# Nanobody variants against a dynein light chain

The target was a dynein light chain from rosids: MSGGRRRSFCGTHVDLGDVFAINGVKVVSADMPPFMQIHAVDCARKTFDSMEKFTSKTLALTLKKEFDGVYGPAWHCIVGTSFGSFVTHSVGGFLYFSMDQKLYILLFKTTVQKAD

The starting nanobody, numbered sequentially rather than by an antibody scheme, was: QVQLAESGGGLVQPGGSLRLSCSASGGSDRIKYFGWYRQAPGKQRELVASILLIGGGRTNYADSVKGRFTISRDNVEKRVYLEMNNLKPEDTAVYYCNALDRDTNYWGQGTQVTVSS

All structures and binding outcomes here were predicted by computation, and none was measured.

## 1. Asp101→Ser

Asp101→Ser in CDR3 made the binder stickier toward the target in the model. The aspartate had no stable partner, whereas the serine grazed target Phe35, and the binder's Arg102 now rested against that ring. Removing the charge may have freed this neighbouring arginine. The variant became the baseline.

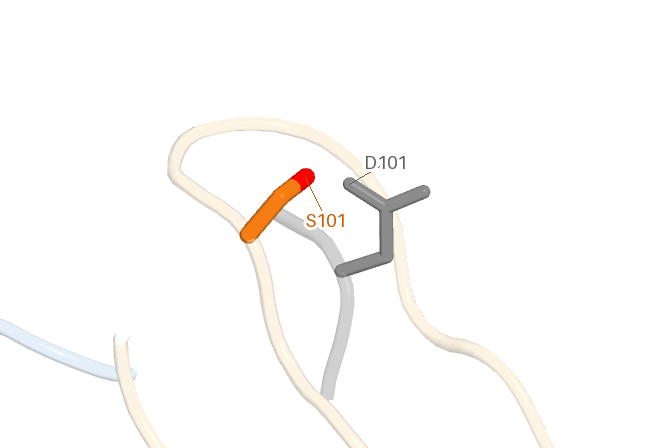
Asp101→Ser, with the old side chain gray and the new one orange; target residues, blue in close-ups, are too distant to appear here. Each close-up shows one of several predicted models, with close polar atoms joined by dashes; the text follows the consensus of the predictions, so the two can differ.

## 2. Tyr33→Ala, Leu52→Ile, Ile54→Asp

When Tyr33→Ala, Leu52→Ile and Ile54→Asp were introduced, predicted binding weakened sharply, with no reliable placement on the target. The original CDR1 and CDR2 residues had covered target Phe35, Ile38, His39 and Val70. Losing a ring and adding charge probably suited this largely nonpolar patch poorly. The baseline stood.

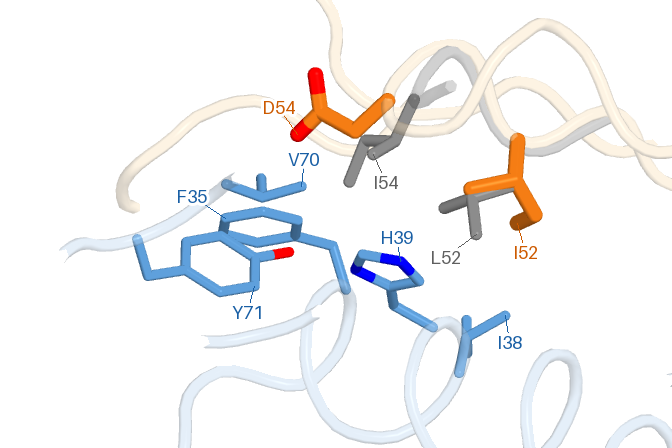
Leu52→Ile and Ile54→Asp, overlaid on the baseline pose near target Phe35, Ile38, His39 and Val70.

## 3. Gly56→Ser

According to the structural model, Gly56→Ser left binding about the same. Neither residue at this CDR2 position made lasting contact with the target, and the mutation was not kept.

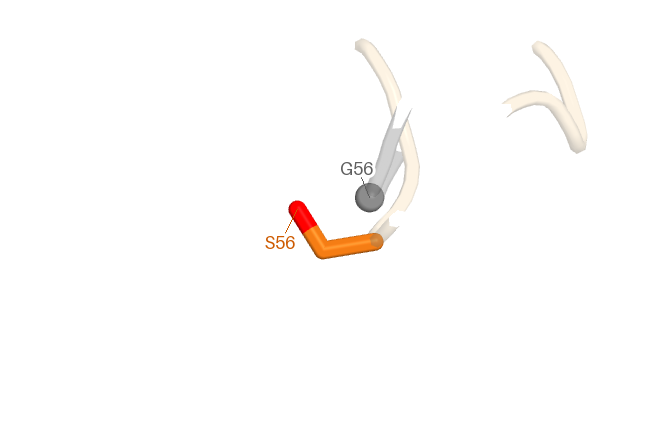
Gly56→Ser, with no target residue near enough to draw.

## 4. Tyr33→Ile, Ile54→Leu, Arg102→Val

In silico, Tyr33→Ile, Ile54→Leu and Arg102→Val greatly lowered affinity and were dropped. Tyr33 had lain against target Ile38, Ile54 against target Phe35, His39 and Val70, and Arg102 against target Phe35. The variant could not be placed with confidence, suggesting that hydrophobic side chains alone were not enough.

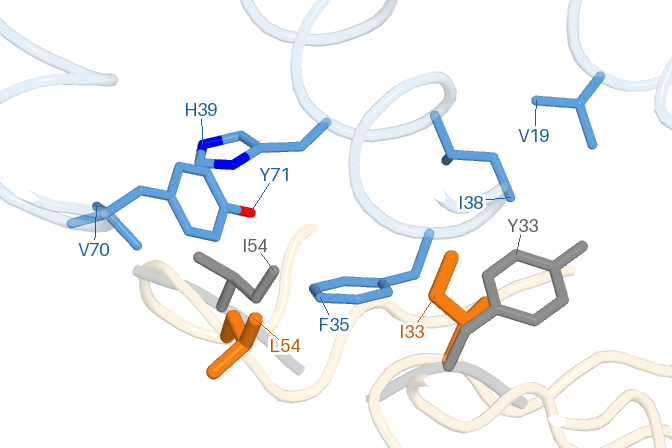
Ile54→Leu and Tyr33→Ile, overlaid on the baseline pose near target Val19, Phe35, Ile38, His39 and Val70.

## 5. Thr59→Glu

Thr59→Glu in CDR2 weakened predicted affinity. A backbone hydrogen bond to target Lys46 gave way to a glancing contact, and the binder shifted. Glutamate can pair with lysine, but no salt bridge appeared. Thr59 stayed.

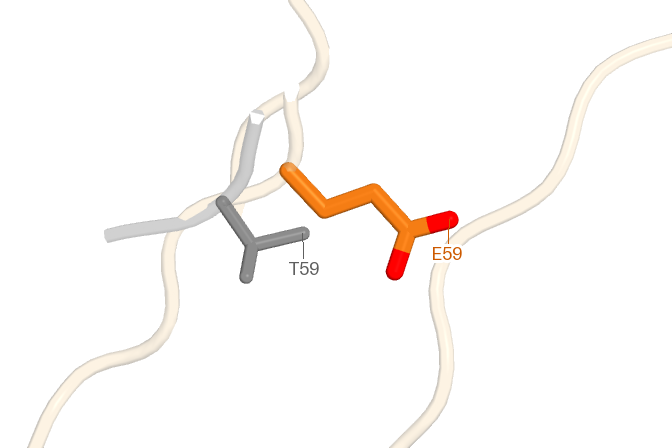
Thr59→Glu, with no target residue near enough to draw.

## 6. Leu52→Trp

Modelled binding with Leu52→Trp worsened severely, leaving no dependable pose. Leucine had fitted against target Ile38 and His39, where the much larger indole probably lacked room. The baseline was unchanged.

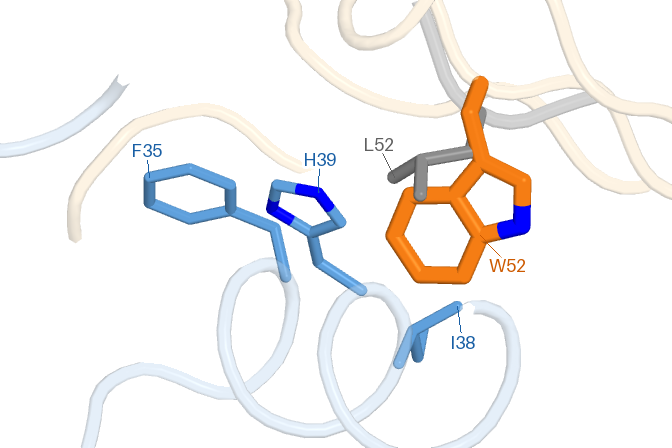
Leu52→Trp, overlaid on the baseline pose near target Phe35, Ile38 and His39.

## 7. Leu100→Gly

Leu100→Gly rendered the binder far less sticky in the prediction, and its position on the target became uncertain. Glycine removed the side chain that had met target Val14 and may also have loosened CDR3. Leu100 was retained.

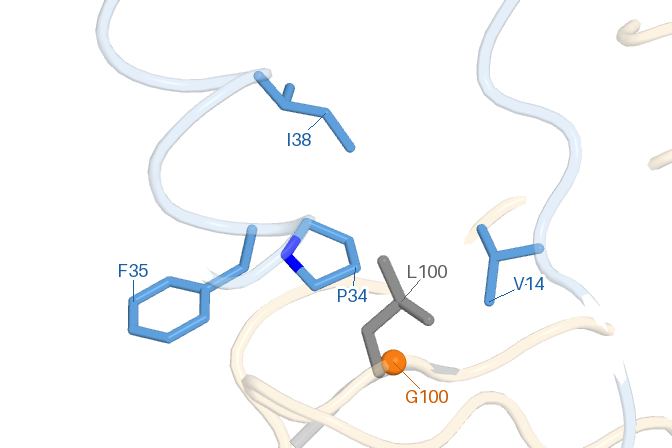
Leu100→Gly, overlaid on the baseline pose near target Val14, Pro34, Phe35 and Ile38.

## 8. Tyr33→Phe, Ile54→Thr, Arg58→Lys

Once Tyr33→Phe, Ile54→Thr and Arg58→Lys were introduced, computed binding fell steeply and no convincing complex emerged. Position 33, by target Ile38, lost a hydroxyl, while position 54 gained one in mostly nonpolar surroundings. In CDR2, lysine may not have reproduced Arg58's salt bridges to target Asp42 and Glu66. The effects could not be separated, and all were discarded.

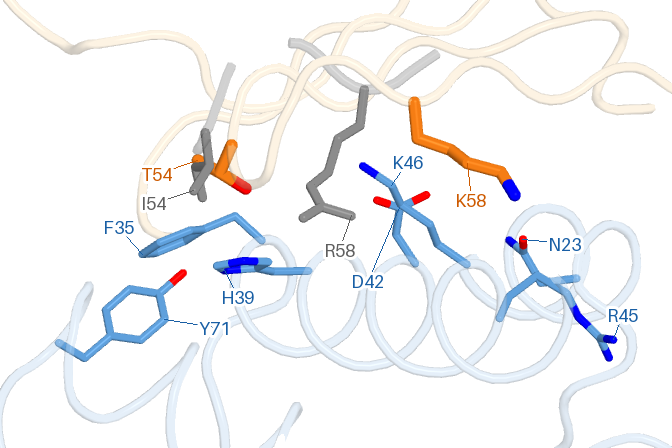
Arg58→Lys and Ile54→Thr, with target residues including Phe35, His39, Asp42 and Lys46.

## 9. Leu52→Tyr

According to the model, Leu52→Tyr greatly decreased binding and left the pose unresolved. As with tryptophan, an aromatic ring seemed too bulky for leucine's place against target Ile38 and His39. Leu52 stayed.

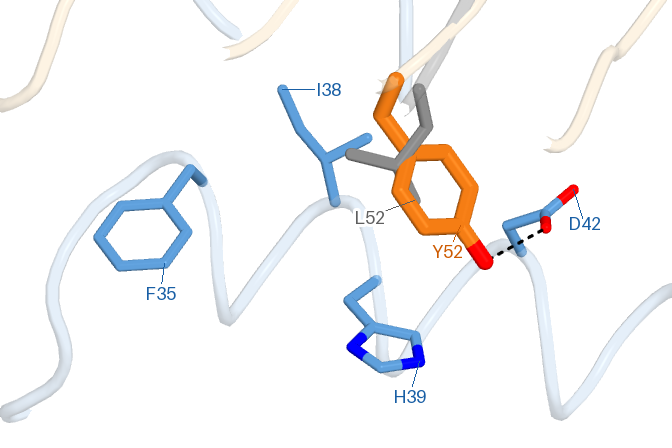
Leu52→Tyr, with target Phe35, Ile38, His39 and Asp42.

## 10. Asn105→Ser

In silico, Asn105→Ser in CDR3 raised affinity. Both side chains sat against target Val14, so the contacts did not explain the gain. The mutation joined Ser101 in the baseline.

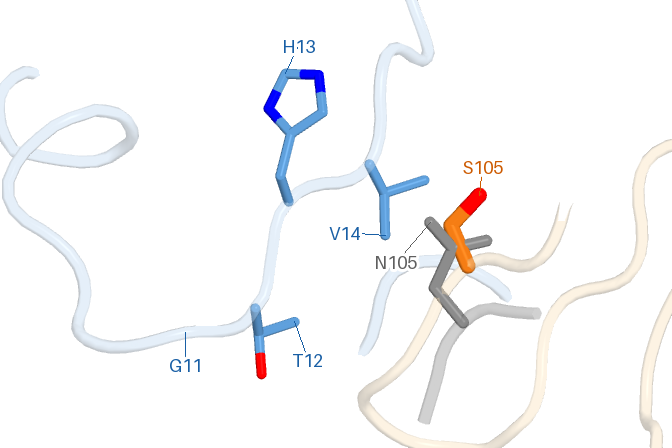
Asn105→Ser, with target Gly11, Thr12, His13 and Val14.

## 11. Ile54→Asn

Ile54→Asn sharply weakened predicted affinity, with no trustworthy pose, and was rejected. In this baseline, isoleucine had leaned on target His39 and Val70. Asparagine is similar in size but polar, which suggested that the position needed a hydrophobic side chain.

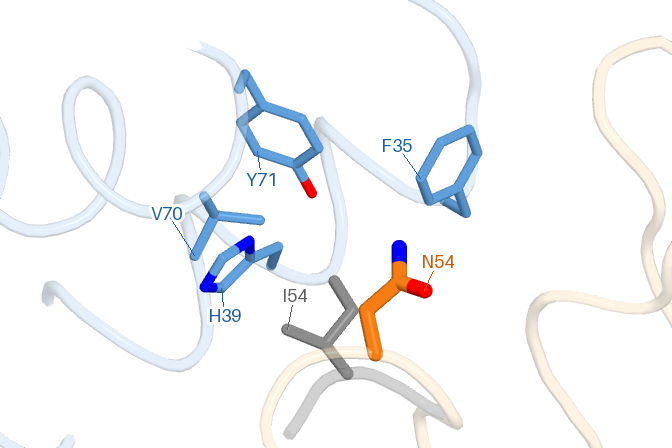
Ile54→Asn, overlaid on the baseline pose near target Phe35, His39, Val70 and Tyr71.

## 12. Lys32→Val, Arg58→Gln, Asp103→Ala

Computed binding with Lys32→Val, Arg58→Gln and Asp103→Ala worsened greatly, and the binder had no clear placement. Lys32 in CDR1 had rested on target Phe35, while Asp103 in CDR3 only brushed target Thr12. Neutral glutamine could not keep Arg58's salt bridges, though that was only one possible cause. The baseline stood.

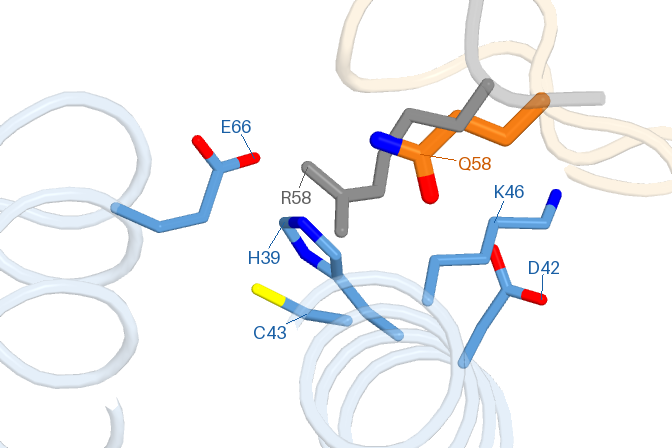
Arg58→Gln, with target His39, Asp42, Cys43, Lys46 and Glu66.

## 13. Ile54→Val

Ile54→Val left the modelled binder about as sticky as before. Valine kept contact with target His39 and exchanged target Val70 for Phe35, while the binder's Arg58 reached target Cys43. A smaller β-branched hydrophobe apparently sufficed, but the variant did not replace the baseline.

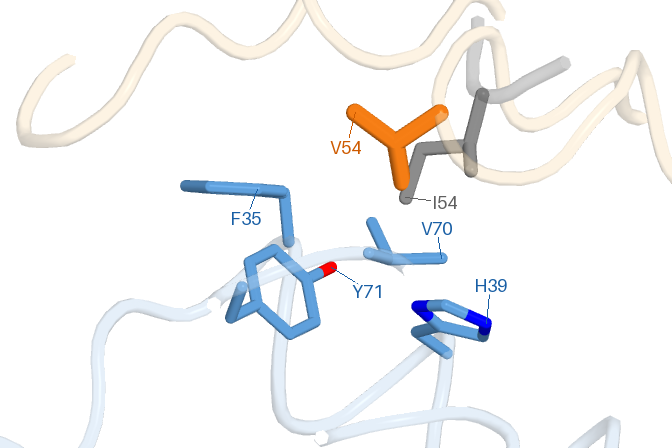
Ile54→Val, with target Phe35, His39, Val70 and Tyr71.

## 14. Ser28→Ala, Gly56→Ser, Arg58→Tyr

When Ser28→Ala, Gly56→Ser and Arg58→Tyr were introduced, predicted binding stayed about level. Position 28 in CDR1 remained off the interface, and Ser56 skimmed target Glu66. Tyr58 lay across target His39, Asp42, Cys43 and Lys46, perhaps offsetting the lost salt bridges. Elsewhere, Ile54 traded target His39 for Tyr71, and framework Asn60 and Trp107 picked up target Ile22 and Thr12, respectively. Nothing was carried forward.

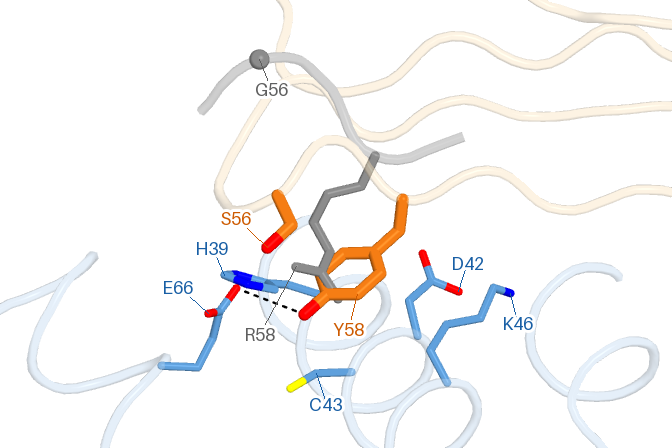
Arg58→Tyr and Gly56→Ser, with target His39, Asp42, Cys43, Lys46 and Glu66.

## 15. Ile54→Val, Gly55→His, Thr104→Asn

According to the model, Ile54→Val, Gly55→His and Thr104→Asn increased binding, and all entered the baseline. Val54 preserved the contacts with target His39 and Val70. Where glycine had made no steady contact, His55 hydrogen-bonded to target Glu66 and nestled against target Val70. In CDR3, position 104 lost its faint touch on target Thr12. The binder's Trp107 also met target Phe9, while Arg58 came near the like-charged target Lys46. Since valine alone had been neutral, His55 was a plausible contributor, but no variant isolated it.

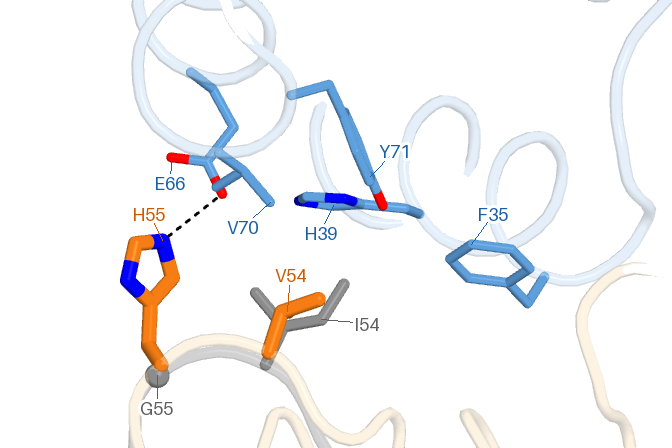
Ile54→Val and Gly55→His, with target Phe35, His39, Glu66, Val70 and Tyr71.

## 16. Leu100→Val

In silico, Leu100→Val lowered affinity greatly. The shorter side chain lost target Val14 and only grazed target Pro34 and Phe35. The binder's Leu47 and Leu52 gained contacts, but His55 no longer lay against target Val70, nor Arg58 against target His39. Together with the glycine result, this suggested that leucine's reach mattered. Leu100 stayed.

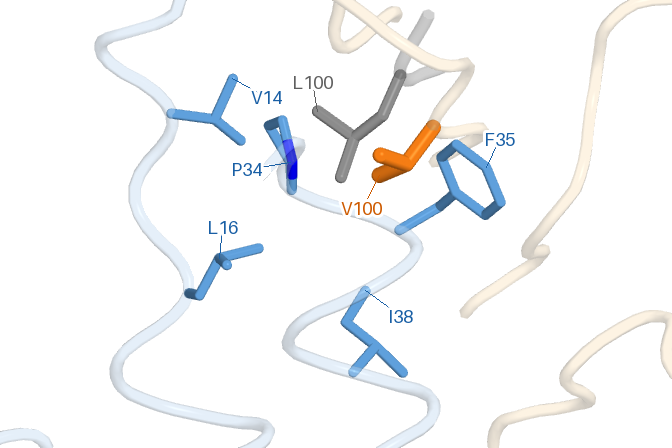
Leu100→Val, with target Val14, Leu16, Pro34, Phe35 and Ile38.

## 17. Lys32→Asn, Leu52→His, Thr59→Asp

Lys32→Asn, Leu52→His and Thr59→Asp severely weakened predicted affinity, gave no credible pose and were dropped. Lys32 and Leu52 had both touched target Phe35, Leu52 also met target His39, and Thr59 had its backbone hydrogen bond to target Lys46. The polar replacements may have disturbed any of these.

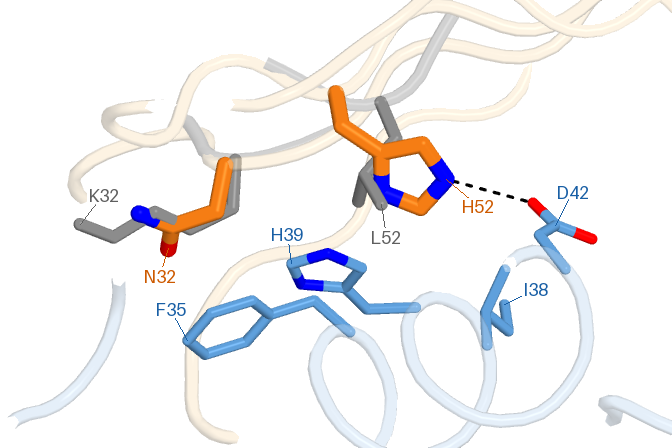
Leu52→His and Lys32→Asn, with target Phe35, Ile38, His39 and Asp42.

## 18. Lys32→Thr

Modelled binding with Lys32→Thr worsened greatly. Threonine still met target Phe35, while Arg58 gained target Cys43 and was no longer close to target Lys46, so the contacts did not account for the loss. Lysine's length or charge may have mattered, and it was retained.

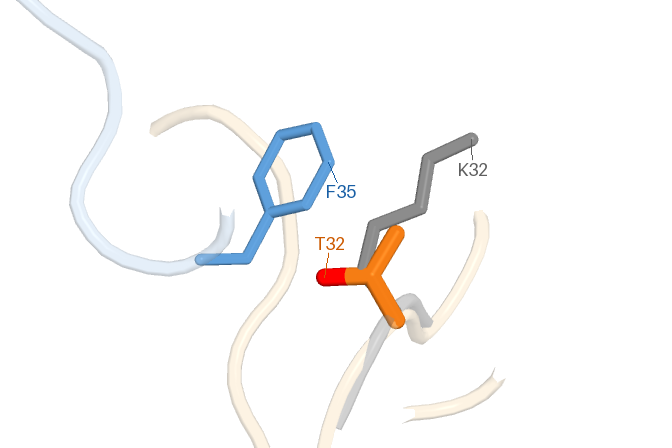
Lys32→Thr, with target Phe35.

## The best design and what the predictions favored

The best design was variant 15, which carried Ile54→Val, Gly55→His, Asp101→Ser, Thr104→Asn and Asn105→Ser. Its interface was modelled with confidence, and it was predicted to bind far better than the starting nanobody.

Its sequence was: QVQLAESGGGLVQPGGSLRLSCSASGGSDRIKYFGWYRQAPGKQRELVASILLVHGGRTNYADSVKGRFTISRDNVEKRVYLEMNNLKPEDTAVYYCNALSRDNSYWGQGTQVTVSS

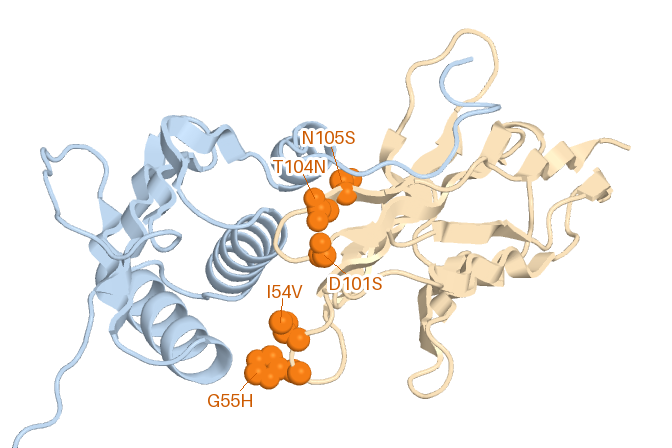
The whole complex, with the target pale blue, the binder pale orange and side chains that differ from the start as orange spheres.

The predictions favored closely fitted nonpolar contacts with the target's helical surface around Phe35, Ile38, His39 and Val70. On the binder, that meant leucine at 52 and isoleucine or valine at 54, alongside Lys32, Tyr33 and Arg102, though the last two were never mutated alone. At the polar edge, the binder's Arg58 paired with target Asp42 and Glu66, while its His55, Thr59 and Asn60 hydrogen-bonded to target Glu66, Lys46 and Asp42, respectively. Tyrosine at 58 was tolerated in one combination.

In CDR3, the predictions favored leucine at 100 and serine at 105 against target Val14, with serine over aspartate at 101. The binder's Tyr106 and Trp107 covered target Phe9, and its framework Tyr37 and Leu47 met target Asp18 and Val19, but none of these was varied. The binder changes to avoid, by these predictions, were large aromatics at 52, polar side chains at 54, acidic ones at 59, and shorter ones at 32 or 100.